# Reading a minibinder's interface with a LytTR domain

The target is an HTH LytTR-type domain-containing protein from Bacillota, and the sequence used may represent just one domain of it. The site lies mostly on β-strands and their connecting loops, where hydrophobic side chains sit among polar and charged ones.

Target sequence: MKVYIEKGKSEETEVYVYYKKMDKETKDLIDYVNQRIQTVVGYQNDRIHRILIKDIYYIEYVDEKTFLYLDHDVYLSHKKLYEWEKLLEESSFIRINKSTILNIHYLKSVRPLLSGRMEAKLMNGEHLIINRHYLSAFKKKFGL

The starting design, a 63-residue minibinder: VSDDDEFYNIRYLVEVIDPEGEVIIRVEGPDSELLKMVDLQFRYRQEYPDHDVRFKVIRTPKQ

This is the structural model for those sequences.
């Protein structure tokens, strides 16, 4: 078995498994990697749901609570926004204002606004504001 | 206080969509009712397991 380690283009670490024959050793490796695909807990009322981090569109602190917004779903999180920012360091997630962490994987388009801010349109049709203070880091991560 | 509140009126929308793609229930709530609307989404998922239950945040620019 050969291992290749390269610096990728994506903000997240990617795992590629190349094989000719799906044997037990390859299956065991794939299962190990799948078990390590990151999930987090989210709450709807008192029910606990497992949520894949890759499915989160954005995270917002509003009304003294932290919410996880997916394509057409919302969950309560017990993590604070700074805990999310630390967990998602070095990923496709970036802070865009005081209350919001955006997954740029789901960013459809941006347009400039007056005063040097940007409006982000997400793939689910939602809109968010990128504040001027965060704009430099956003542009670097998005490739502008 | 939030950057979005300064520039947007915020509302929440919950929709229940049948398997044929028709919206059979649509409920909007004001900015102050976020938790009520989140709970409503969950309740409709329990009541309509074969339906697409959606939650949306609607941001409309302030005049």
């Amino acid at each position: 078995m050969k291992v290749y380690i390269e610096k990728g283009k994506s903000e997240e670490t990617e795992v590629y498994v190349y094989y000719k024959k799906m044997d037990k050793e390859t299956k065991d490796l794939i299962d190990y990697v799948n078990q390590r695909i990151q999930t987090v807990v989210g709450y709807q009322n008192d029910r606990i749901h497992r949520i894949l981090i890759k499915d989160i569109y954005y995270i917002e602190y509003v009304d003294e609570k932290t919410f996880l917004y997916l394509d057409h779903d919302v969950y309560l999180s017990h993590k604070k926004l700074y805990e999310w920012e630390k967990l998602l360091e070095e990923s496709s997630f970036i802070r865009i204002n005081k209350s919001t962490i955006l997954n740029i994987h789901y960013l459809k388009s941006v347009r400039p606004l007056l005063s040097g801010r940007m409006e982000a349109k997400l793939m689910n049709g939602e809109h968010l504001i990128i504040n001027r203070h965060y704009l430099s880091a956003f542009k670097k991560k998005f490739g502008l | 206080v939030s950057d979005d509140d300064e520039f947007y009126n915020i509302r929440y929308l919950v929709e229940v969509i049948d398997p044929e793609g028709e919206v059979i229930i649509r409920v909007e709530g004001p900015d102050s009712e976020l938790l009520k609307m989140v709970d409503l989404q969950f309740r409709y998922r329990q009541e309509y397991p074969d339906h697409d239950v959606r939650f949306k945040v609607i941001r409309t620019p302030k005049q």

All structures and outcomes here are computed predictions, and none comes from an experiment. Each mutant is made from, and compared with, the best design up to that point, called the working design.

## Strand 3 and the helices

Q: Binder Arg59, on strand 3, forms salt bridges with target Glu60 and Glu126 and a hydrogen bond to the backbone of target His127. Is Arg59 to Gly a gain, a loss or neutral for predicted binding?

A: A loss. The mutant cannot be placed on the target with confidence. Glycine removes the positive charge between two acidic side chains and may also loosen the strand.

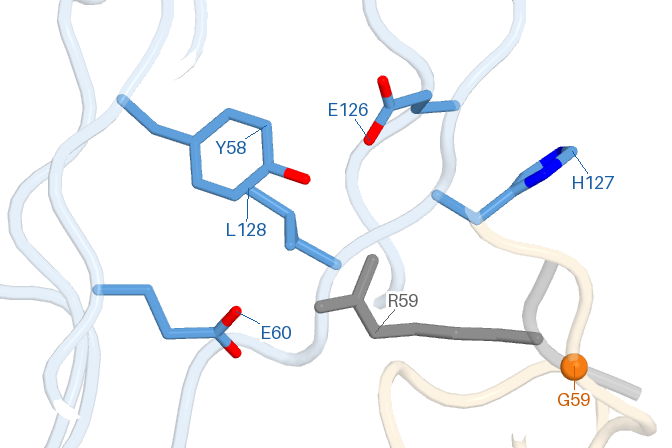
Arg59 to Gly, overlaid on the working design's pose, with the old residue gray, the new one orange and target residues, including Glu60, Glu126 and His127, blue. Throughout, dashed lines are the polar contacts of just the one model drawn; the text follows the consensus of the predictions, so the two can differ.

Q: Binder Phe7, in helix 1, rests against target Arg117, while binder Gln41, in helix 2, hydrogen-bonds to target Asp73 and the His72 backbone. Would Phe7 to Val with Gln41 to His hurt the binder's grip?

A: No, predicted binding holds about steady. Val7 makes no lasting contact, and His41 lies against target Asp73 and Val74. The binder takes a different pose, so the tie says little about either position in the original arrangement. Neither mutation is kept.

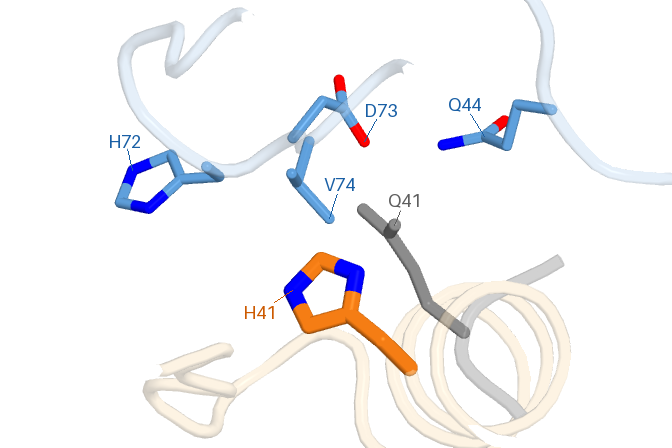
Gln41 to His, with target Gln44, His72, Asp73 and Val74.

Q: Binder Lys56, on strand 3, only grazes target Asn124 and Glu126. Does Lys56 to Arg help or hurt binding?

A: Neither, by prediction. Arginine just brushes target Glu126, and exchanging one positive side chain for another at the margin probably changes little. Lys56 stays.

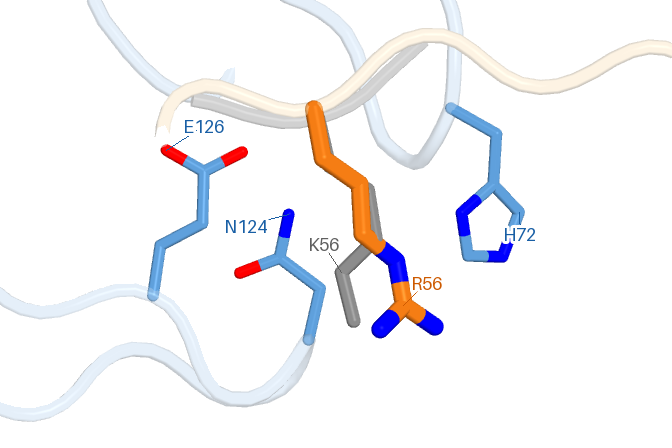
Lys56 to Arg, with target His72, Asn124 and Glu126.

Q: Binder Tyr8, on strand 1, hydrogen-bonds to target Glu119 and touches Ile129. Binder Phe42, in helix 2, lies against target Gln44, Asn45 and Arg47. Where does Tyr8 to His with Phe42 to Tyr stand relative to the working design?

A: Far ahead in predicted binding, and both mutations are carried forward. His8 keeps only the contact with target Ile129. Tyr42 retains the old ring's partners, reaches target His49 and hydrogen-bonds to Arg47. Binder Leu35, Val38 and Asp39 also gain contacts with target Leu76, Gln44 and Asn45, respectively. A hydroxyl-bearing ring plausibly suits this polar patch, though the credit cannot be divided between the mutations.

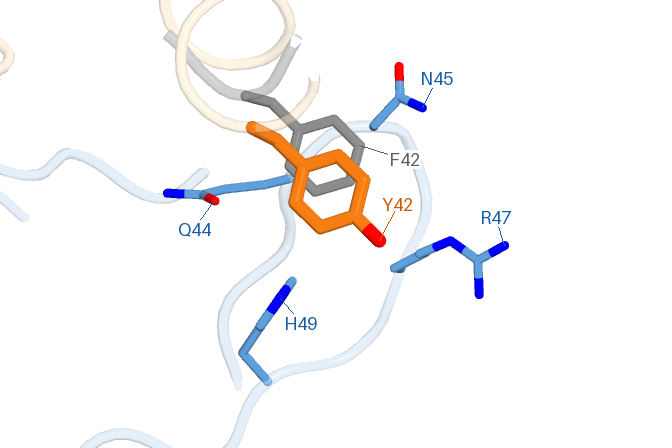
Phe42 to Tyr, with target Gln44, Asn45, Arg47 and His49.

Q: Binder Val57, on strand 3, sits against target Tyr69 and Glu126. Is Val57 to Lys worth pursuing?

A: Not for predicted binding, which is about unchanged. Lys57 trades that packing for a salt bridge with target Glu60, binder His8 loses target Ile129, and contacts around target His72 rearrange. The gains and losses may cancel, and Val57 stays.

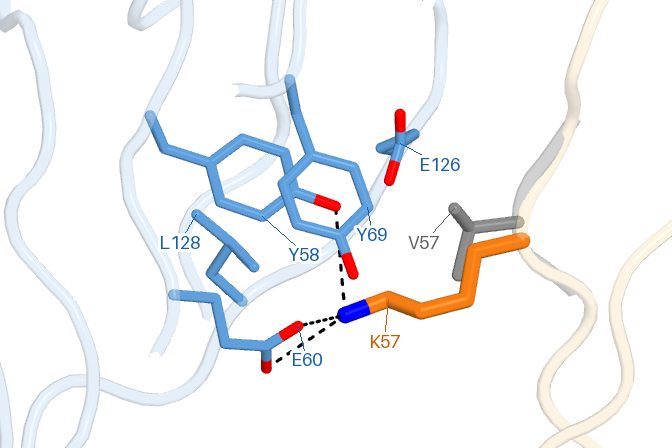
Val57 to Lys, with target Glu60, Tyr69 and Glu126.

## Along the face of helix 2

Q: Binder Leu35 nestles against target Lys65, Phe67 and Leu76. How does Leu35 to Tyr compare with the working design?

A: It is predicted to underperform by a wide margin. Tyr35 touches the same residues, but binder Arg43 loses its hydrogen bond to target Asn45. The larger, more polar ring may fit this mostly hydrophobic patch poorly, although the contacts hardly explain so large a drop.

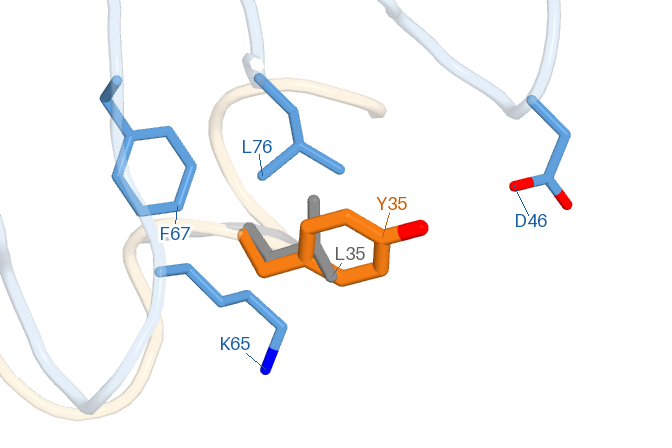
Leu35 to Tyr, with target Lys65, Phe67 and Leu76.

Q: Binder Asp39 touches target Asn45 and hydrogen-bonds to its backbone, and binder Arg43 also hydrogen-bonds to that asparagine. Is Asp39 to Ala with Arg43 to Lys a gain, a loss or neutral?

A: A large predicted loss. Ala39 scarcely reaches target Asn45, and Lys43 has no stable partner. Binder Gln41 and Arg45 also lose hydrogen bonds to the target backbone. The bonds to target Asn45 may help seat the whole helix, but either mutation could be responsible.

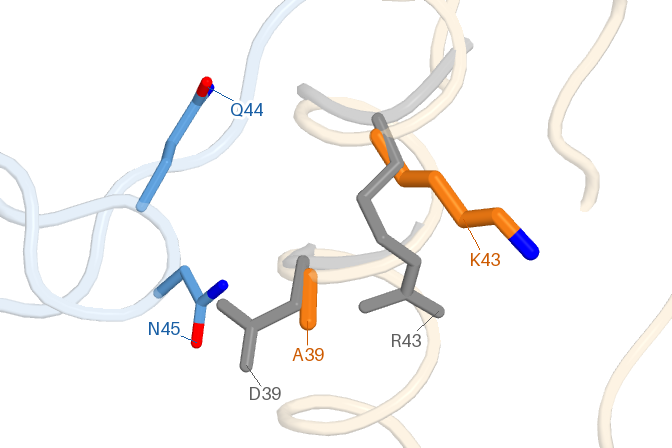
Asp39 to Ala and Arg43 to Lys, with target Gln44 and Asn45.

Q: Binder Arg45 forms a salt bridge with target Asp73 and a hydrogen bond to the His72 backbone. Would Arg45 to Lys hurt the binder's grip?

A: No, it is predicted to improve it, and Lys45 joins the working design. The salt bridge survives. Binder Gln41 takes over bonding to the target's His72 backbone and adds a hydrogen bond to Gln44, while releasing the Val74 backbone. The smaller charged group may leave the glutamine room to settle better.

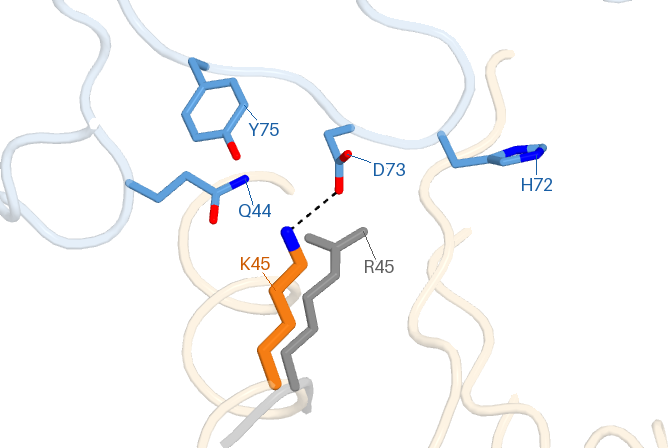
Arg45 to Lys, with target Gln44, His72 and Asp73.

## Strand 3 and the amino terminus

Q: Binder Arg59 now hydrogen-bonds to target Tyr58 while pairing with Glu60 and Glu126. Does Arg59 to Tyr help or hurt binding?

A: It hurts predicted binding badly, and no reliable pose emerges. Since both tiny glycine and bulky tyrosine fall behind, this acidic patch probably needs arginine's positive charge and reach.

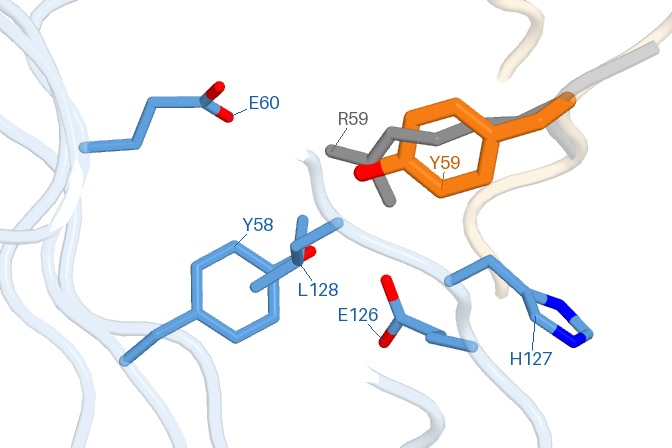
Arg59 to Tyr, overlaid on the working design's pose, with target Tyr58, Glu60 and Glu126.

Q: Binder Val1, at the tip of the chain, has no consistent contact with the target. Where does Val1 to Asn stand relative to the working design?

A: About level in predicted binding, so it is not kept. Asn1 only skims target Tyr61 and Asp63, and the chain end is probably too loosely engaged to matter.

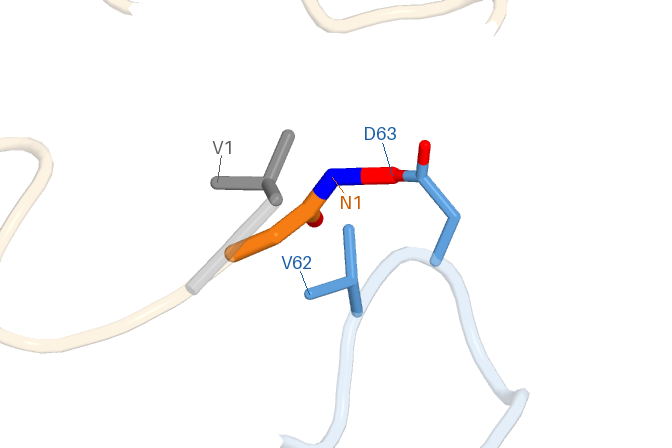
Val1 to Asn, with target Val62 and Asp63.

Q: Binder Val57 leans on target Tyr69. Is Val57 to Thr worth pursuing?

A: Not for binding, which is expected to stay about the same. Thr57 lightly touches target Tyr58, Tyr69 and Glu126, and binder Arg59 picks up target Leu128. With lysine also tolerated, valine's packing seems dispensable, though Val57 remains in place.

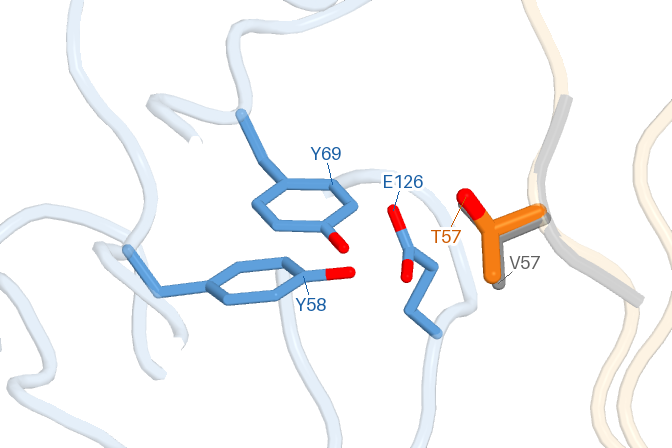
Val57 to Thr, with target Tyr58, Tyr69 and Glu126.

Q: Binder Val53, on strand 3, makes only glancing contact with target His72 and Asp73. How does Val53 to Ala compare with the working design?

A: It is predicted to underperform. Ala53 has the same faint contacts, so the interface offers no explanation. Valine favors β-strands more than alanine does and may support the binder's own fold.

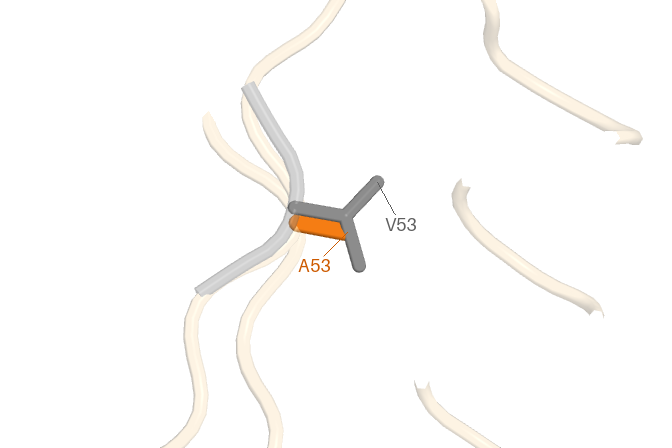
Val53 to Ala, with no target residue near enough to be drawn.

Q: Binder Asp3, in helix 1, touches target Asn97 and holds target Lys98 through a salt bridge and a hydrogen bond to its backbone. Is Asp3 to Asn a gain, a loss or neutral?

A: Neutral, by prediction, and Asp3 stays. Asn3 merely brushes target Glu60 and Ser99, and binder His8 loses target Ile129. The missing salt bridge apparently contributes little, as is common for charge pairs that compete with water.

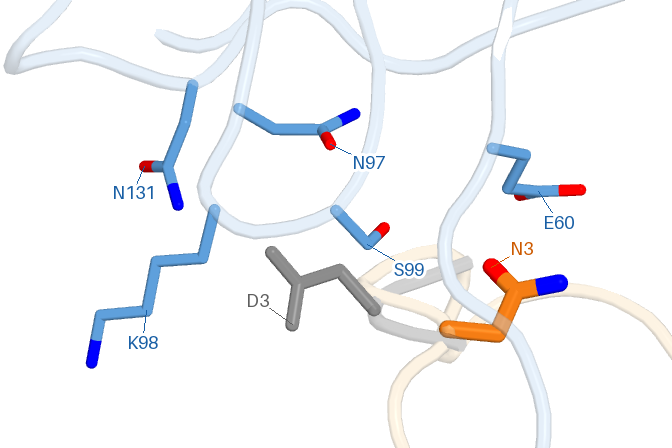
Asp3 to Asn, with target Glu60, Asn97, Lys98 and Ser99.

## Helix 2 and the loop leading into it

Q: Binder Val38 fits against target Gln44, Phe67 and Val74, and binder Asp39 hydrogen-bonds to the backbone of target Asn45. Would Val38 to His with Asp39 to Leu hurt the binder's grip?

A: Yes, it is predicted to weaken binding greatly, leaving no dependable pose. Histidine may crowd a spot suited to a small hydrophobic side chain, and leucine's side chain cannot hydrogen-bond. Both mutants that replace Asp39 fare poorly, but neither isolates it.

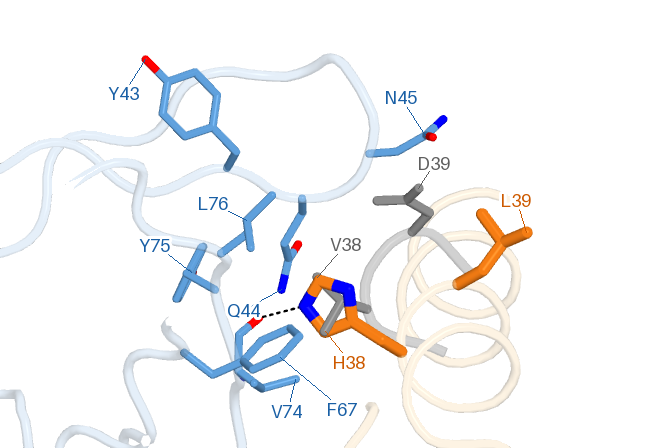
Val38 to His and Asp39 to Leu, with target Gln44, Asn45, Phe67 and Val74.

Q: Binder Ser32, in the loop, scarcely meets target Asp63. Does Ser32 to Gly help or hurt binding?

A: Neither, as modelled. Gly32 is just as marginal, and binder Arg59 gains a contact with target Leu128. The serine side chain probably does little at the interface, and the working design is unchanged.

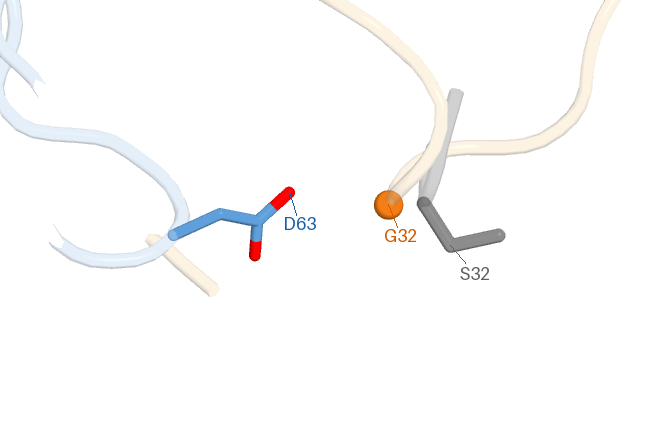
Ser32 to Gly, with target Asp63.

Q: Binder Asp31, in the same loop, also just grazes target Asp63. Where does Asp31 to Arg stand relative to the working design?

A: Ahead in predicted binding, so Arg31 is carried forward. It forms a salt bridge with target Glu60 and lies against Val62, while binder Arg59 gives up its own bridge to that glutamate. Binder Asp3 leaves target Asn97 and gains Arg117, Ile129 and Asn131. The likely benefit is a long positive side chain replacing a negative one beside an acidic surface.

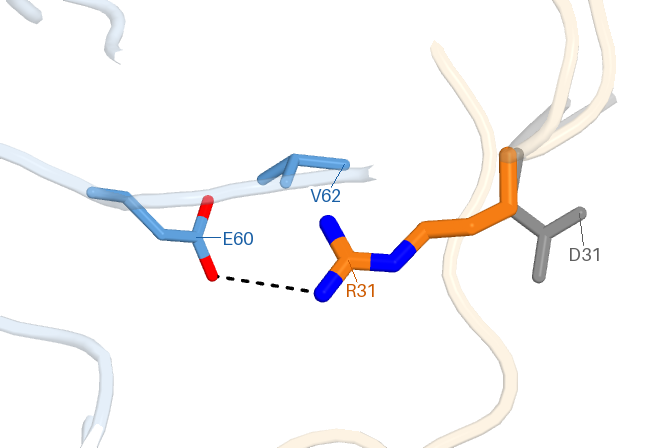
Asp31 to Arg, with target Glu60 and Val62.

## Around target His72, Asp73 and Val74

Q: Binder Arg31 engages target Glu60 and Val62, and binder Gln41 hydrogen-bonds to target Gln44, Asp73 and the His72 backbone. Is Arg31 to Ala with Gln41 to Tyr worth pursuing?

A: No, it is predicted to bind far worse. Ala31 has no lasting contact. Tyr41 keeps the bond to target Asp73 and rests on Val74 but loses the other hydrogen bonds, and helix 1 contacts shift. Both mutations remove plausibly useful interactions, and this mutant alone cannot separate their effects.

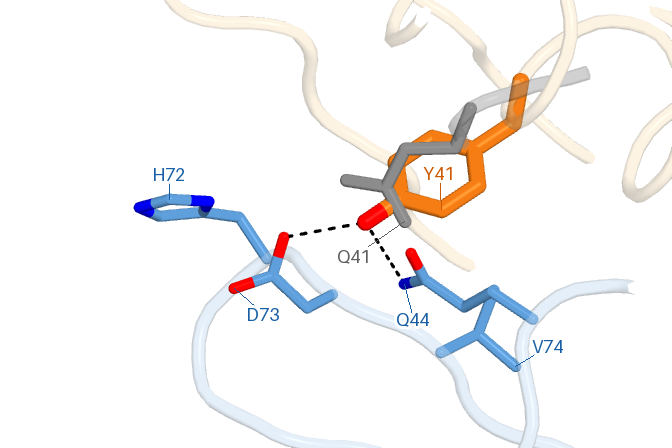
Gln41 to Tyr in the double mutant, with target Gln44, His72, Asp73 and Val74.

Q: Binder Phe55, on strand 3, shares a backbone hydrogen bond with target His72 and lies against Asp73 and Val74. How does Phe55 to Tyr compare with the working design?

A: It is expected to underperform severely. Tyr55 keeps the backbone bond and target Val74 but touches Tyr69 in place of Asp73. Binder Arg31 moves from target Glu60 and Val62 to Asp63, and binder Leu35 loses target Leu76. The added hydroxyl may be hard to accommodate here, nudging the binder out of position.

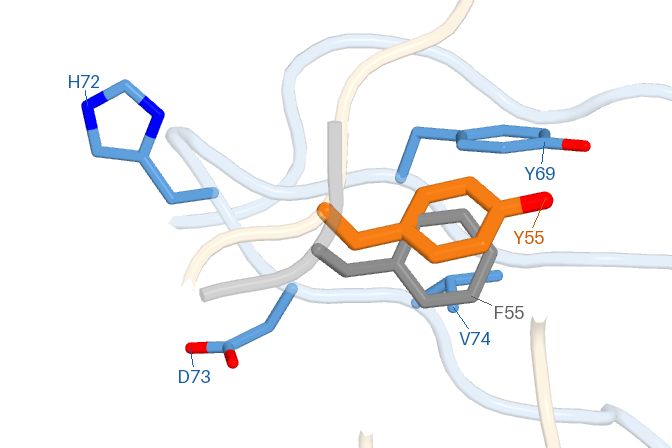
Phe55 to Tyr, with target Tyr69, His72, Asp73 and Val74.

Q: Binder Gln41 links target Gln44, Asp73 and the His72 backbone through hydrogen bonds. Is Gln41 to Tyr, on its own, a gain, a loss or neutral?

A: A large predicted loss. Tyr41 again contacts only target Asp73 and Val74. Binder Arg31 swings from target Glu60 and Val62 to Asp63, and binder Leu34 loses target Phe67. The bulky ring probably cannot reproduce the amide's bonding. This mutation could account for the double mutant's drop, leaving the cost of Arg31 to Ala unknown.

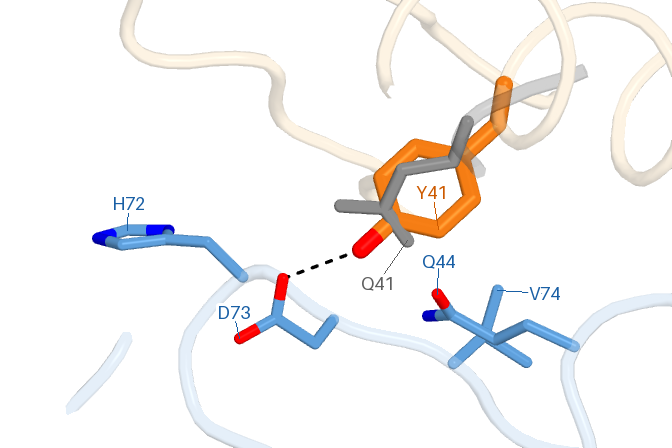
Gln41 to Tyr alone, with target Gln44, His72, Asp73 and Val74.

## The whole interface

The best design overall carries Tyr8 to His, Asp31 to Arg, Phe42 to Tyr and Arg45 to Lys. It is predicted to bind far better than the start, with a confidently modelled interface.

Its sequence: VSDDDEFHNIRYLVEVIDPEGEVIIRVEGPRSELLKMVDLQYRYKQEYPDHDVRFKVIRTPKQ

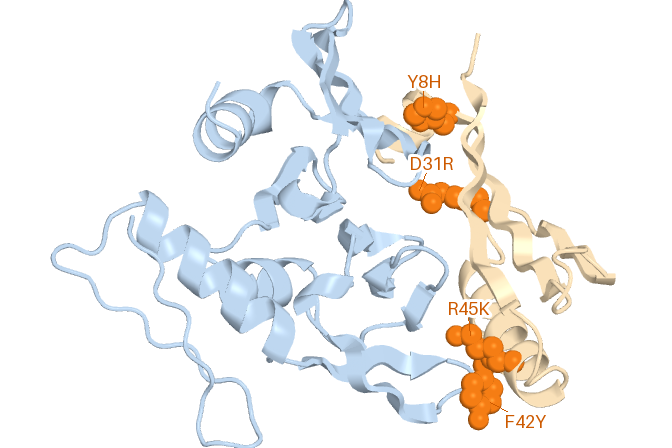
The final complex, with the target pale blue, the binder pale orange and side chains that differ from the start as orange spheres.

The predictions favor an interface carried by binder helix 2 and strand 3. On the helix, aliphatic Leu34, Leu35 and Val38 cover target Val62, Phe67, Val74 and Leu76. Polar side chains follow: binder Asp39 at target Asn45, binder Gln41 among target Gln44, His72 and Asp73, and lysine in preference to arginine at binder position 45. Binder Tyr42, beside target Arg47 and His49, is favored in combination with binder His8.

On the binder's strand, the predictions favor valine at 53, phenylalanine at 55 and arginine at 59. Binder Arg59 and the loop's Arg31 supply positive charge to target Glu126 and Glu60, respectively. Binder positions 1, 3, 32, 56 and 57 tolerate the mutations tried without benefiting from them.

The predictions argue against removing the charge at binder position 59, trimming Val53, or replacing Asp39 along with Val38 or Arg43. They also disfavor tyrosine at binder positions 35, 41 and 55, where it keeps many of the old contacts yet appears to unsettle the interface around it.